Mutating a nanobody against a B12-binding domain-containing protein

The target is a B12-binding domain-containing protein from Alphaproteobacteria, possibly just one domain of it.

Target sequence: MPEFQPLHQARSLSADNSGVSFFASQVVSLLADRSVKSVVEPHEQLIAGLITASLSGTKAAFSGLLTEVKRARISLAALSDVYIPIAARRMGQSWLDDELSWIDVTIGVGRLQSLLREIGTAWVADQAGDTGHGTVMLIVPEREQHTLGPMVATGQLRRYGVSVCLRIAPSFNELRSLMAARHFDGVMISVATKEKLESAAKTIQFLKTIMSSPTPIVVGGAVMSKVEDPASCTGADFSSNDIGAALEVMGLKFDAFCVLKRA

Starting nanobody, numbered sequentially rather than by an antibody scheme: QVQLQESGGGLVQPGGSLRLSCAASGSDFSKFDMGWYRQAPGKQREQVATIRRSGRIEYADSVKGRFTISRDNAKNTVYLQMNSLKPEDTAVYYCNAAWEGEDFGVLVSWGQGTQVTVSS

The two are predicted to dock like this:
Amino acid sequence: MPEFQPLHQARSLSADNSGVSFFASQVVSLLADRSVKSVVEPHEQLIAGLITASLSGTKAAFSGLLTEVKRARISLAALSDVYIPIAARRMGQSWLDDELSWIDVTIGVGRLQSLLREIGTAWVADQAGDTGHGTVMLIVPEREQHTLGPMVATGQLRRYGVSVCLRIAPSFNELRSLMAARHFDGVMISVATKEKLESAAKTIQFLKTIMSSPTPIVVGGAVMSKVEDPASCTGADFSSNDIGAALEVMGLKFDAFCVLKRA
Amino acid sequence: QVQLQESGGGLVQPGGSLRLSCAASGSDFSKFDMGWYRQAPGKQREQVATIRRSGRIEYADSVKGRFTISRDNAKNTVYLQMNSLKPEDTAVYYCNAAWEGEDFGVLVSWGQGTQVTVSS
Repeated sequence: MPEFQPLHQARSLSADNSGVSFFASQVVSLLADRSVKSVVEPHEQLIAGLITASLSGTKAAFSGLLTEVKRARISLAALSDVYIPIAARRMGQSWLDDELSWIDVTIGVGRLQSLLREIGTAWVADQAGDTGHGTVMLIVPEREQHTLGPMVATGQLRRYGVSVCLRIAPSFNELRSLMAARHFDGVMISVATKEKLESAAKTIQFLKTIMSSPTPIVVGGAVMSKVEDPASCTGADFSSNDIGAALEVMGLKFDAFCVLKRA
Repeated sequence: QVQLQESGGGLVQPGGSLRLSCAASGSDFSKFDMGWYRQAPGKQREQVATIRRSGRIEYADSVKGRFTISRDNAKNTVYLQMNSLKPEDTAVYYCNAAWEGEDFGVLVSWGQGTQVTVSS
């Protein structure tokens, strides 16, 4: 319960996510049945609209964005996996270029996280029609300012039909309780920075001490672009940001729809 | 891992002056956007003054002309010179640092705060 939250953050984050909820409900309905297409050239108007709407948070701005989404004919998966991350990266770059404050970026990215959360409920409803294709624990070893990467990965896993248990900065006692209460076909560790590889290694070491049978552990995240082989540094079995490859290591089945989408 | 320590608060008469300091440790200070924020009892925390790593400065309208923010990268310290203090300036003053995280993240750290009281 931090007493030190910024005035702008408290006002914006607590006061107005109605634009996000409005937009999420509309795009889930609009895009739920669209086929996934490769994103070769992202629509710049849609990226700009996401940035503008997420910074303002108003229903009016999100109504304008909805018009652009209708014109763009993109899938919900593309919105989640391509457009939202590009918008977040551009807001961060605009801060580095002195065009936005760090408060602006925190608010805007926070709204993009809320949007991802609301979109994610649609995949649980759509993709879990048959029996589950396995259960995965997804761990972020240390708390971070935002969790866009892990949230995108959660959505990707759910679209493969995988049940996902996402844990942010779990205690080792929490991990022990979860592993004792449930079967997991695999564990995924999401690491954003080189500095957090040590925490990931400690988490992996602990998990290995409490496993009753070998459970595959895959490490990924933004660190994949910063370190040659995070698996060797942390003791994970595999390093990948490719969800299909990670599931294959875990021995989990996925259908041709998911393979074609990733190709 | 970035730690911020404020100092220089206290009790001062209206019209008086104080200089707040905030020392940073743990990382490359020259890459930080630094700022001062304040929170009066029963009110929300508000931005007072910011100085970016580029040197760009912004002030809240309520303090323009009276407060001056500056930084000394060699000492890893940001300062707030507060002149012509008013009872309305009474608050806990917080130092803040923001810097680039991996990918598109913003990492933020706050100090513990220092009390400024402007009273007869």

All structures and binding effects here are computed predictions, not measurements.

The first step is Gly105 to Leu, in the nanobody's CDR3. The glycine makes a backbone hydrogen bond to target His146. The change seems to help predicted binding, and this variant becomes the parent. Leu105 packs against His146, while the binder's Phe104 leaves that histidine. Binder Val106 and Val108 gain backbone hydrogen bonds to target His146 and Gln145 respectively, and binder Arg53 now touches target Leu96. Swapping a flexible glycine for a hydrophobic side chain probably both covers more surface and settles CDR3 along this target loop.

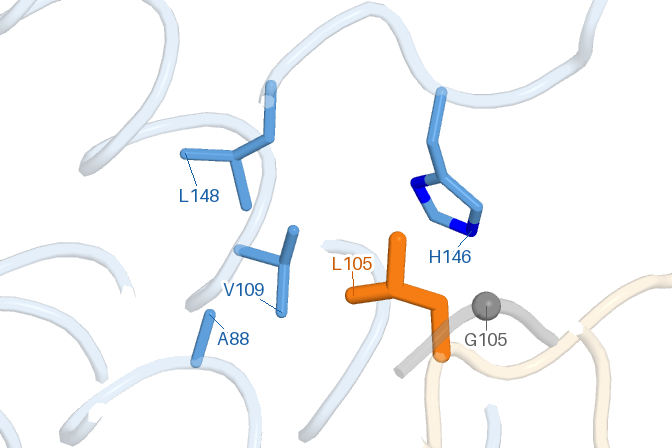
Gly105 to Leu, with the old residue in gray, the new side chain in orange, and target Ala88, Val109, His146 and Leu148 in blue. In every panel, a dashed line is a polar contact in that particular model; a bond that most other predictions lack is treated as absent in the text.

Next, the binder's new Leu105, resting on target His146, goes to Arg. Against the parent, predicted binding is a tie, so leucine stays. Arginine packs on the same histidine. Its long aliphatic stem can likely stand in for leucine, with the charge making no evident difference.

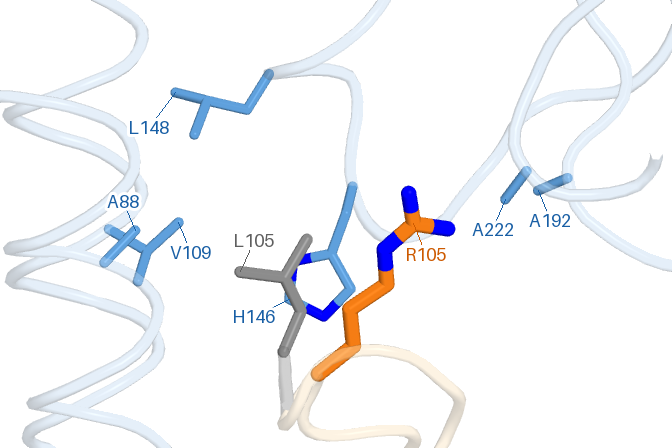
Leu105 to Arg, shown with target Ala88, Val109, His146, Leu148, Ala192 and Ala222.

Glu102 to Trp changes a CDR3 residue that forms a salt bridge with target Lys226 and lies against target Ala192, Thr193 and Ala222. The binder bearing it is predicted to engage the target far less tightly than the parent, and it is dropped. The variant cannot be placed with confidence, so there are no new contacts to read. Losing the charge pair while adding a bulky ring is a plausible cause.

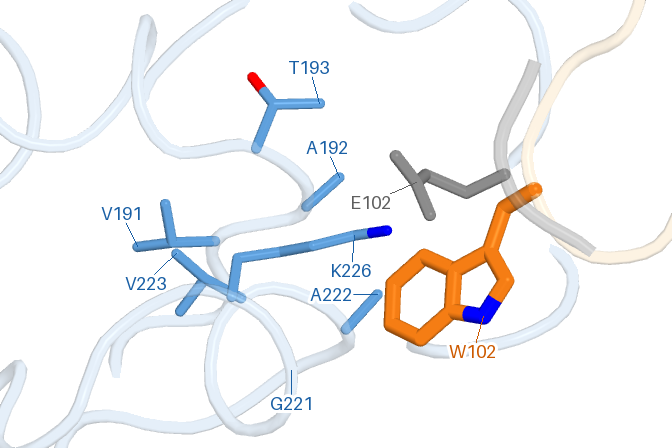
Glu102 to Trp, laid onto the parent's pose, near target Ala192, Thr193, Ala222 and Lys226.

In CDR2, Glu58 to Thr replaces a side chain that only grazes target Leu7. The model suggests that this leaves affinity about where it was, and the parent is kept. Threonine makes no consistent contact with the target, so the position is probably too peripheral to matter much.

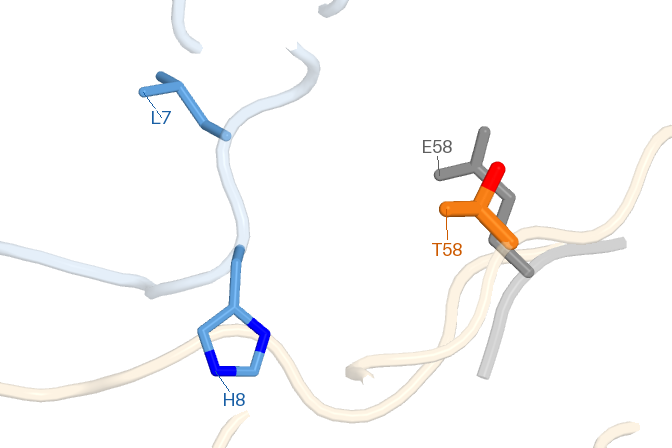
Glu58 to Thr, beside target Leu7 and His8.

Back in CDR3, Leu107 to Trp enlarges a residue that packs on target Gln145. The mutation seems to hurt predicted binding and is not kept. Tryptophan still touches Gln145 but finds no new partner, and binder Glu102 loses contact with target Ala222. The larger ring may nudge the loop out of place without offering anything in return.

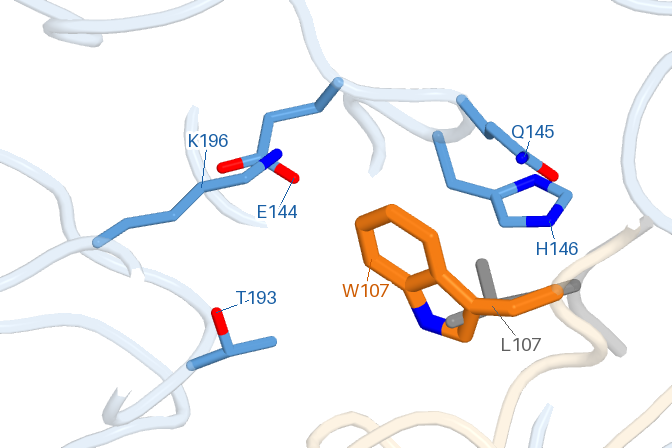
Leu107 to Trp, with target Glu144, Gln145, His146, Thr193 and Lys196.

Its neighbor Val106 sits against target Trp95, Trp102 and Val105, with its backbone hydrogen-bonded to target His146. This step changes Val106 to Tyr. The predicted advantage goes to the parent, which stays. Tyrosine keeps those contacts, adds packing on target Thr106 and His146, and hydrogen-bonds to Thr106. However, binder Asn96 loses its hydrogen bond to target Trp102, and binder Glu102 ends up near the like-charged target Glu195. The ring appears to fit only by disturbing its surroundings, so extra contacts need not mean a better interface.

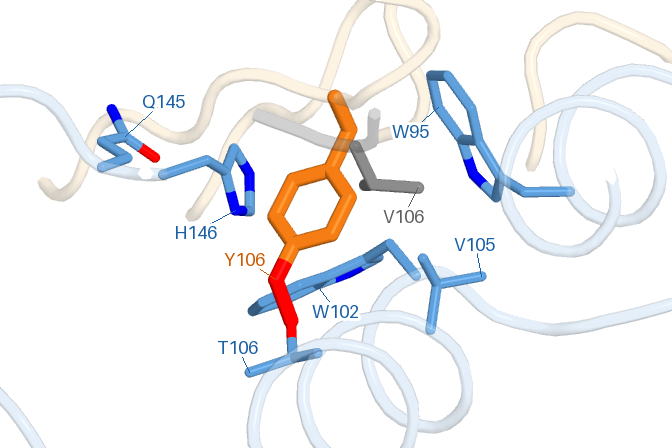
Val106 to Tyr, among target Trp95, Trp102, Val105, Thr106, Gln145 and His146.

Asp33 to Asn alters a CDR1 residue that packs on target Trp95 and hydrogen-bonds to it. This binder is expected to hold the target much less tightly than the parent and is set aside. No reliable binding pose emerges. Asparagine is nearly the same size, which points to the charge: a carboxylate is a stronger acceptor for a tryptophan's indole NH than an amide is.

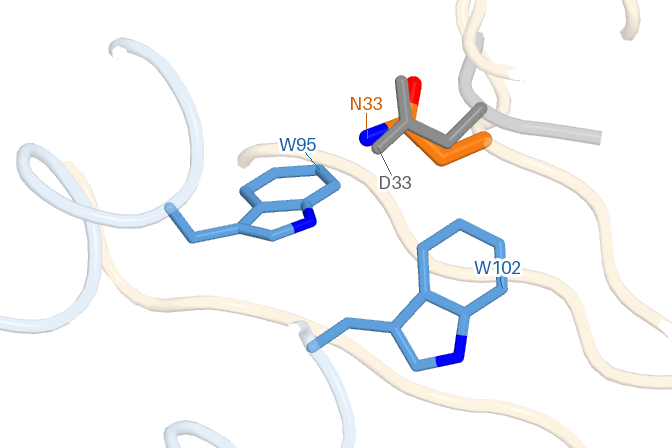
Asp33 to Asn, next to target Trp95 and Trp102.

Arg52 to Ser shortens a CDR2 residue that packs and forms a salt bridge with target Asp98, and also hydrogen-bonds to the backbone of target Trp95 and Leu100. The model puts affinity far lower than before, so arginine stays. Here too the position of the binder is uncertain. Serine has neither the reach nor the charge to tie an acidic side chain and backbone carbonyls together, which likely removes an anchor.

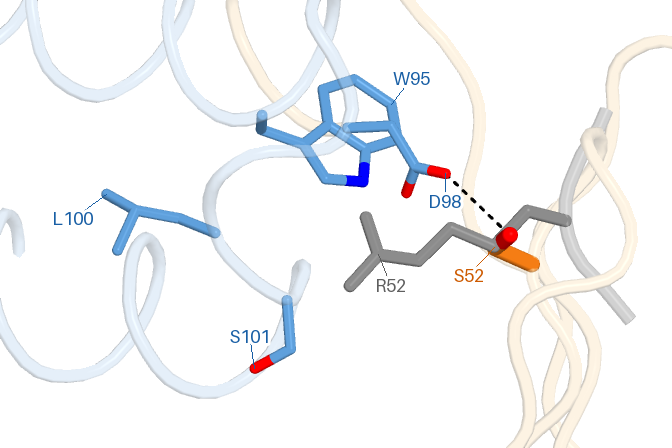
Arg52 to Ser, with target Trp95, Asp98, Leu100 and Ser101.

Next door, binder Arg53 lies against target Trp95 and Leu96 and hydrogen-bonds to their backbone. Changing Arg53 to Lys seems to do nothing to predicted binding, and the parent carries on. Lysine only brushes those residues. Either the arginine's contacts are worth little or keeping a long, positive side chain is enough.

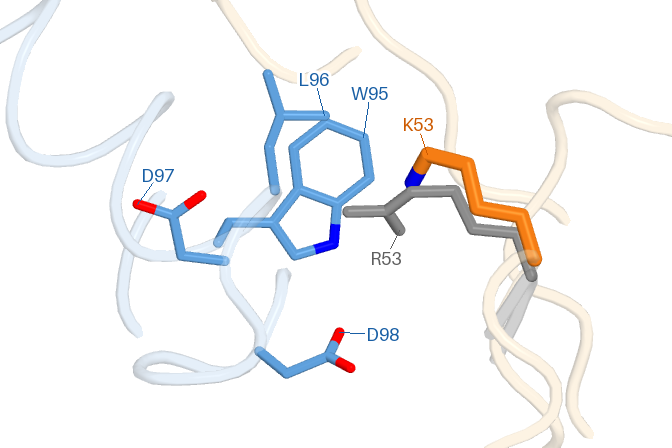
Arg53 to Lys, near target Trp95, Leu96, Asp97 and Asp98.

Leu105 to Ile returns to the CDR3 residue that packs on target His146. In the predicted comparison the parent has the advantage, and leucine is retained. Isoleucine touches the same histidine, so the contacts do not explain the loss. One possibility is that branching at the beta carbon, which leucine and arginine both lack, suits the loop's backbone poorly.

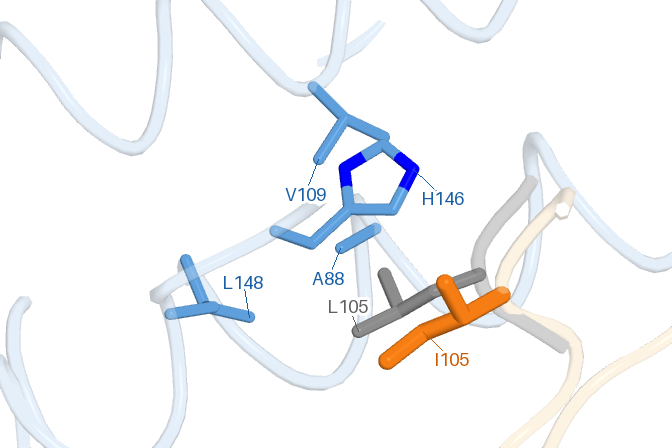
Leu105 to Ile, with target Ala88, Val109, His146 and Leu148.

Val106 to Leu lengthens the binder side chain that meets target Trp95, Trp102 and Val105. The variant is modelled as binding less tightly than the parent and is discarded. Leucine keeps that packing and the backbone hydrogen bond to target His146, and binder Ala98 newly touches target Trp95. No lost contact accounts for the result, though together with tyrosine it suggests that room here is limited.

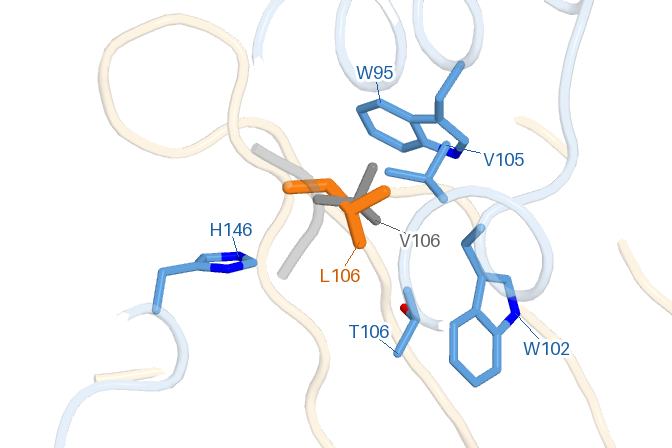
Val106 to Leu, against target Trp95, Trp102, Val105, Thr106 and His146.

Leu105 to Phe puts an aromatic ring where the binder's leucine rests on target His146. Predicted affinity stays about where it was, so the parent is unchanged. Phenylalanine reaches target Val109 and Leu148 as well as His146. In the framework, Tyr37 picks up target Phe4, and Gln44 hydrogen-bonds to target Gln5. These additions bring no net gain, but the tie fits the idea that position 105 accepts varied, sizeable side chains without a beta branch.

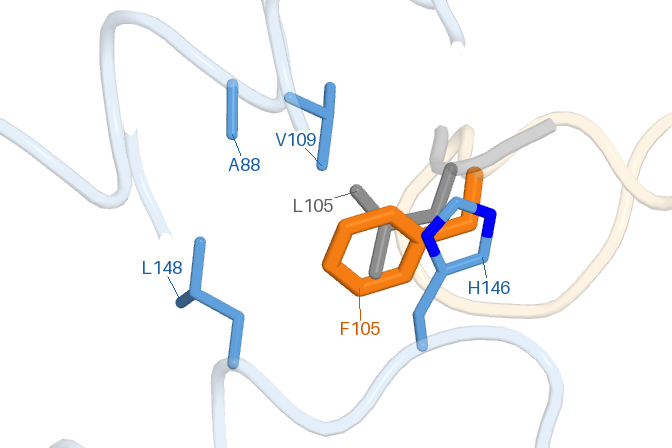
Leu105 to Phe, surrounded by target Ala88, Val109, His146 and Leu148.

Glu102 to Arg reverses the charge of the binder residue that pairs with target Lys226 and touches target Ala192, Thr193 and Ala222. The change seems to hurt in the prediction, and glutamate stays. Arginine packs on Ala222 and Lys226, but now places positive charge beside positive charge, and binder Arg53 slips off target Trp95. Both replacements at 102 give up the salt bridge, which is the likely common cost. The flexible arginine may simply be easier to accommodate than tryptophan.

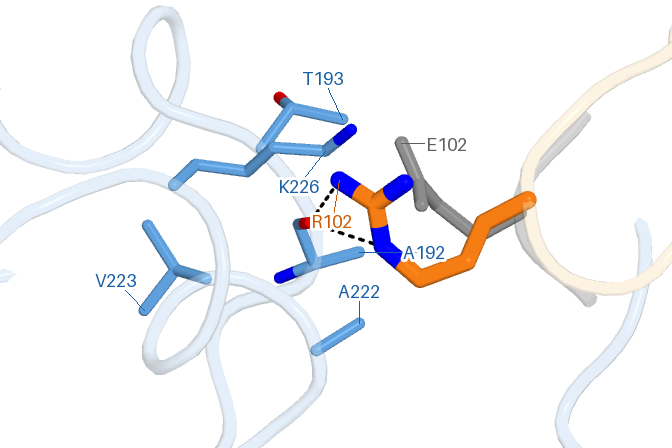
Glu102 to Arg, near target Ala192, Thr193, Ala222, Val223 and Lys226.

Val106 to Ile adds a single carbon to the binder residue that packs on target Trp95, Trp102 and Val105 and bonds through its backbone to target His146. The computed comparison favors the parent, so valine is kept. Isoleucine preserves the packing but loses the hydrogen bond. Even this small addition may push the backbone away from the target loop.

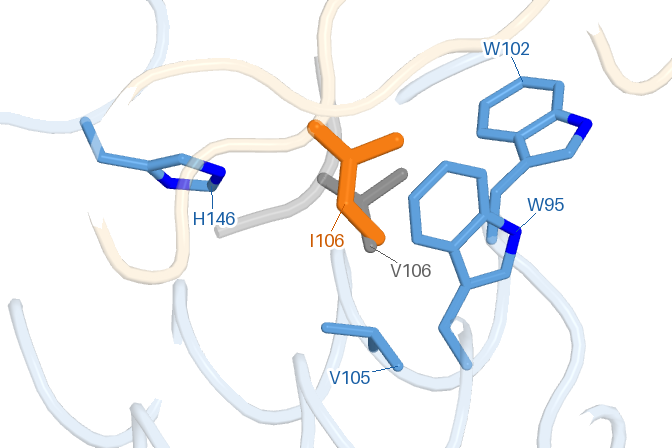
Val106 to Ile, with target Trp95, Trp102, Val105 and His146.

Val106 to Pro puts a ring in place of that same valine, against target Trp95, Trp102, Val105 and His146. The binder bearing it is predicted to engage the target more tightly, and it becomes the parent. Proline keeps the packing and the backbone hydrogen bond to His146, which must use its carbonyl, since proline has no backbone NH. Binder Asp33 stops packing on target Trp95 but remains hydrogen-bonded to it. With no contact gained, the likely explanation is that proline stays compact, unlike the larger replacements, while stiffening CDR3 in its bound shape.

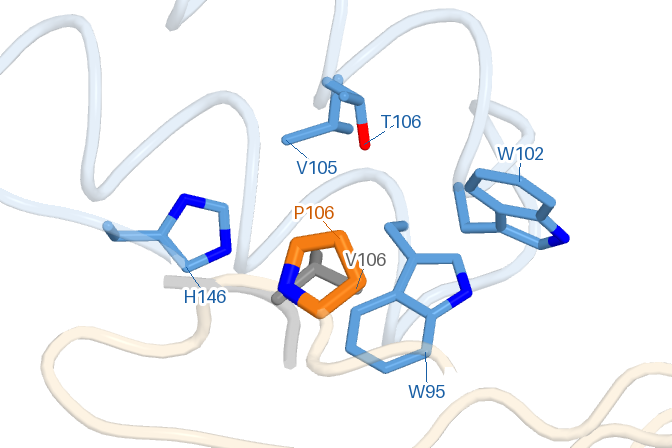
Val106 to Pro, among target Trp95, Trp102, Val105, Thr106 and His146.

Phe104 to Met changes a CDR3 residue that in this parent lies along target helix residues Arg89, Gly92, Gln93 and Leu96. The model suggests that affinity is left roughly as it was, and phenylalanine stays. Methionine covers the same residues, so this surface probably needs hydrophobic bulk more than an aromatic ring.

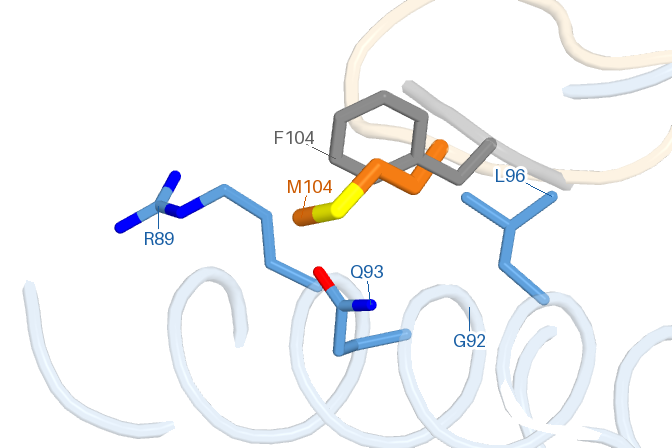
Phe104 to Met, along target Arg89, Gly92, Gln93 and Leu96.

The best design overall carries Gly105 to Leu and Val106 to Pro. Its interface is modelled with confidence, and it is predicted to bind far better than the starting nanobody.

Final sequence: QVQLQESGGGLVQPGGSLRLSCAASGSDFSKFDMGWYRQAPGKQREQVATIRRSGRIEYADSVKGRFTISRDNAKNTVYLQMNSLKPEDTAVYYCNAAWEGEDFLPLVSWGQGTQVTVSS

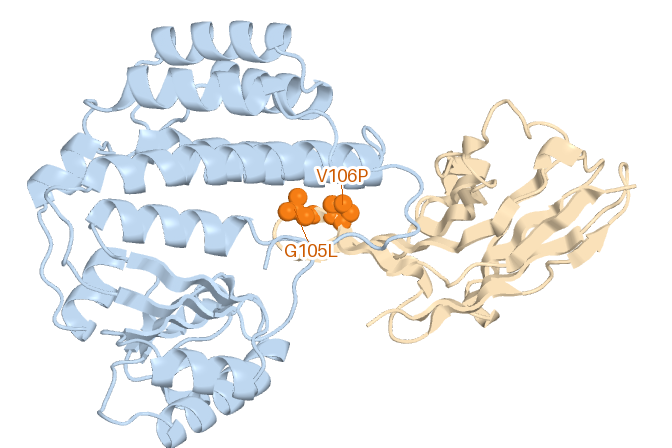
The whole final complex, with the target in pale blue, the binder in pale orange, and the side chains that differ from the start as orange spheres.

For this target, the predictions favor a binder that covers the hydrophobic patch of Trp95, Trp102 and Val105 with a compact residue at position 106, proline being the best tried. Around it, binder Tyr37, Asn96, Ala98, Val108 and Trp110 all meet target Trp102, though none of them was varied. The CDR3 backbone should run along target Gln145 and His146 and hydrogen-bond to them. Position 105 does best with a substantial side chain lacking a beta branch, such as leucine, phenylalanine or arginine, and position 104 takes phenylalanine or methionine against the helix.

The predictions also favor keeping the charged anchors: binder Asp33 for target Trp95, binder Arg52 for target Asp98 and the nearby backbone, and binder Glu102 for target Lys226. Binder positions 53 and 58 tolerate the swaps tried. What they argue against is removing or reversing those anchoring charges, glycine or isoleucine at 105, anything larger than valine at 106, and tryptophan at 107.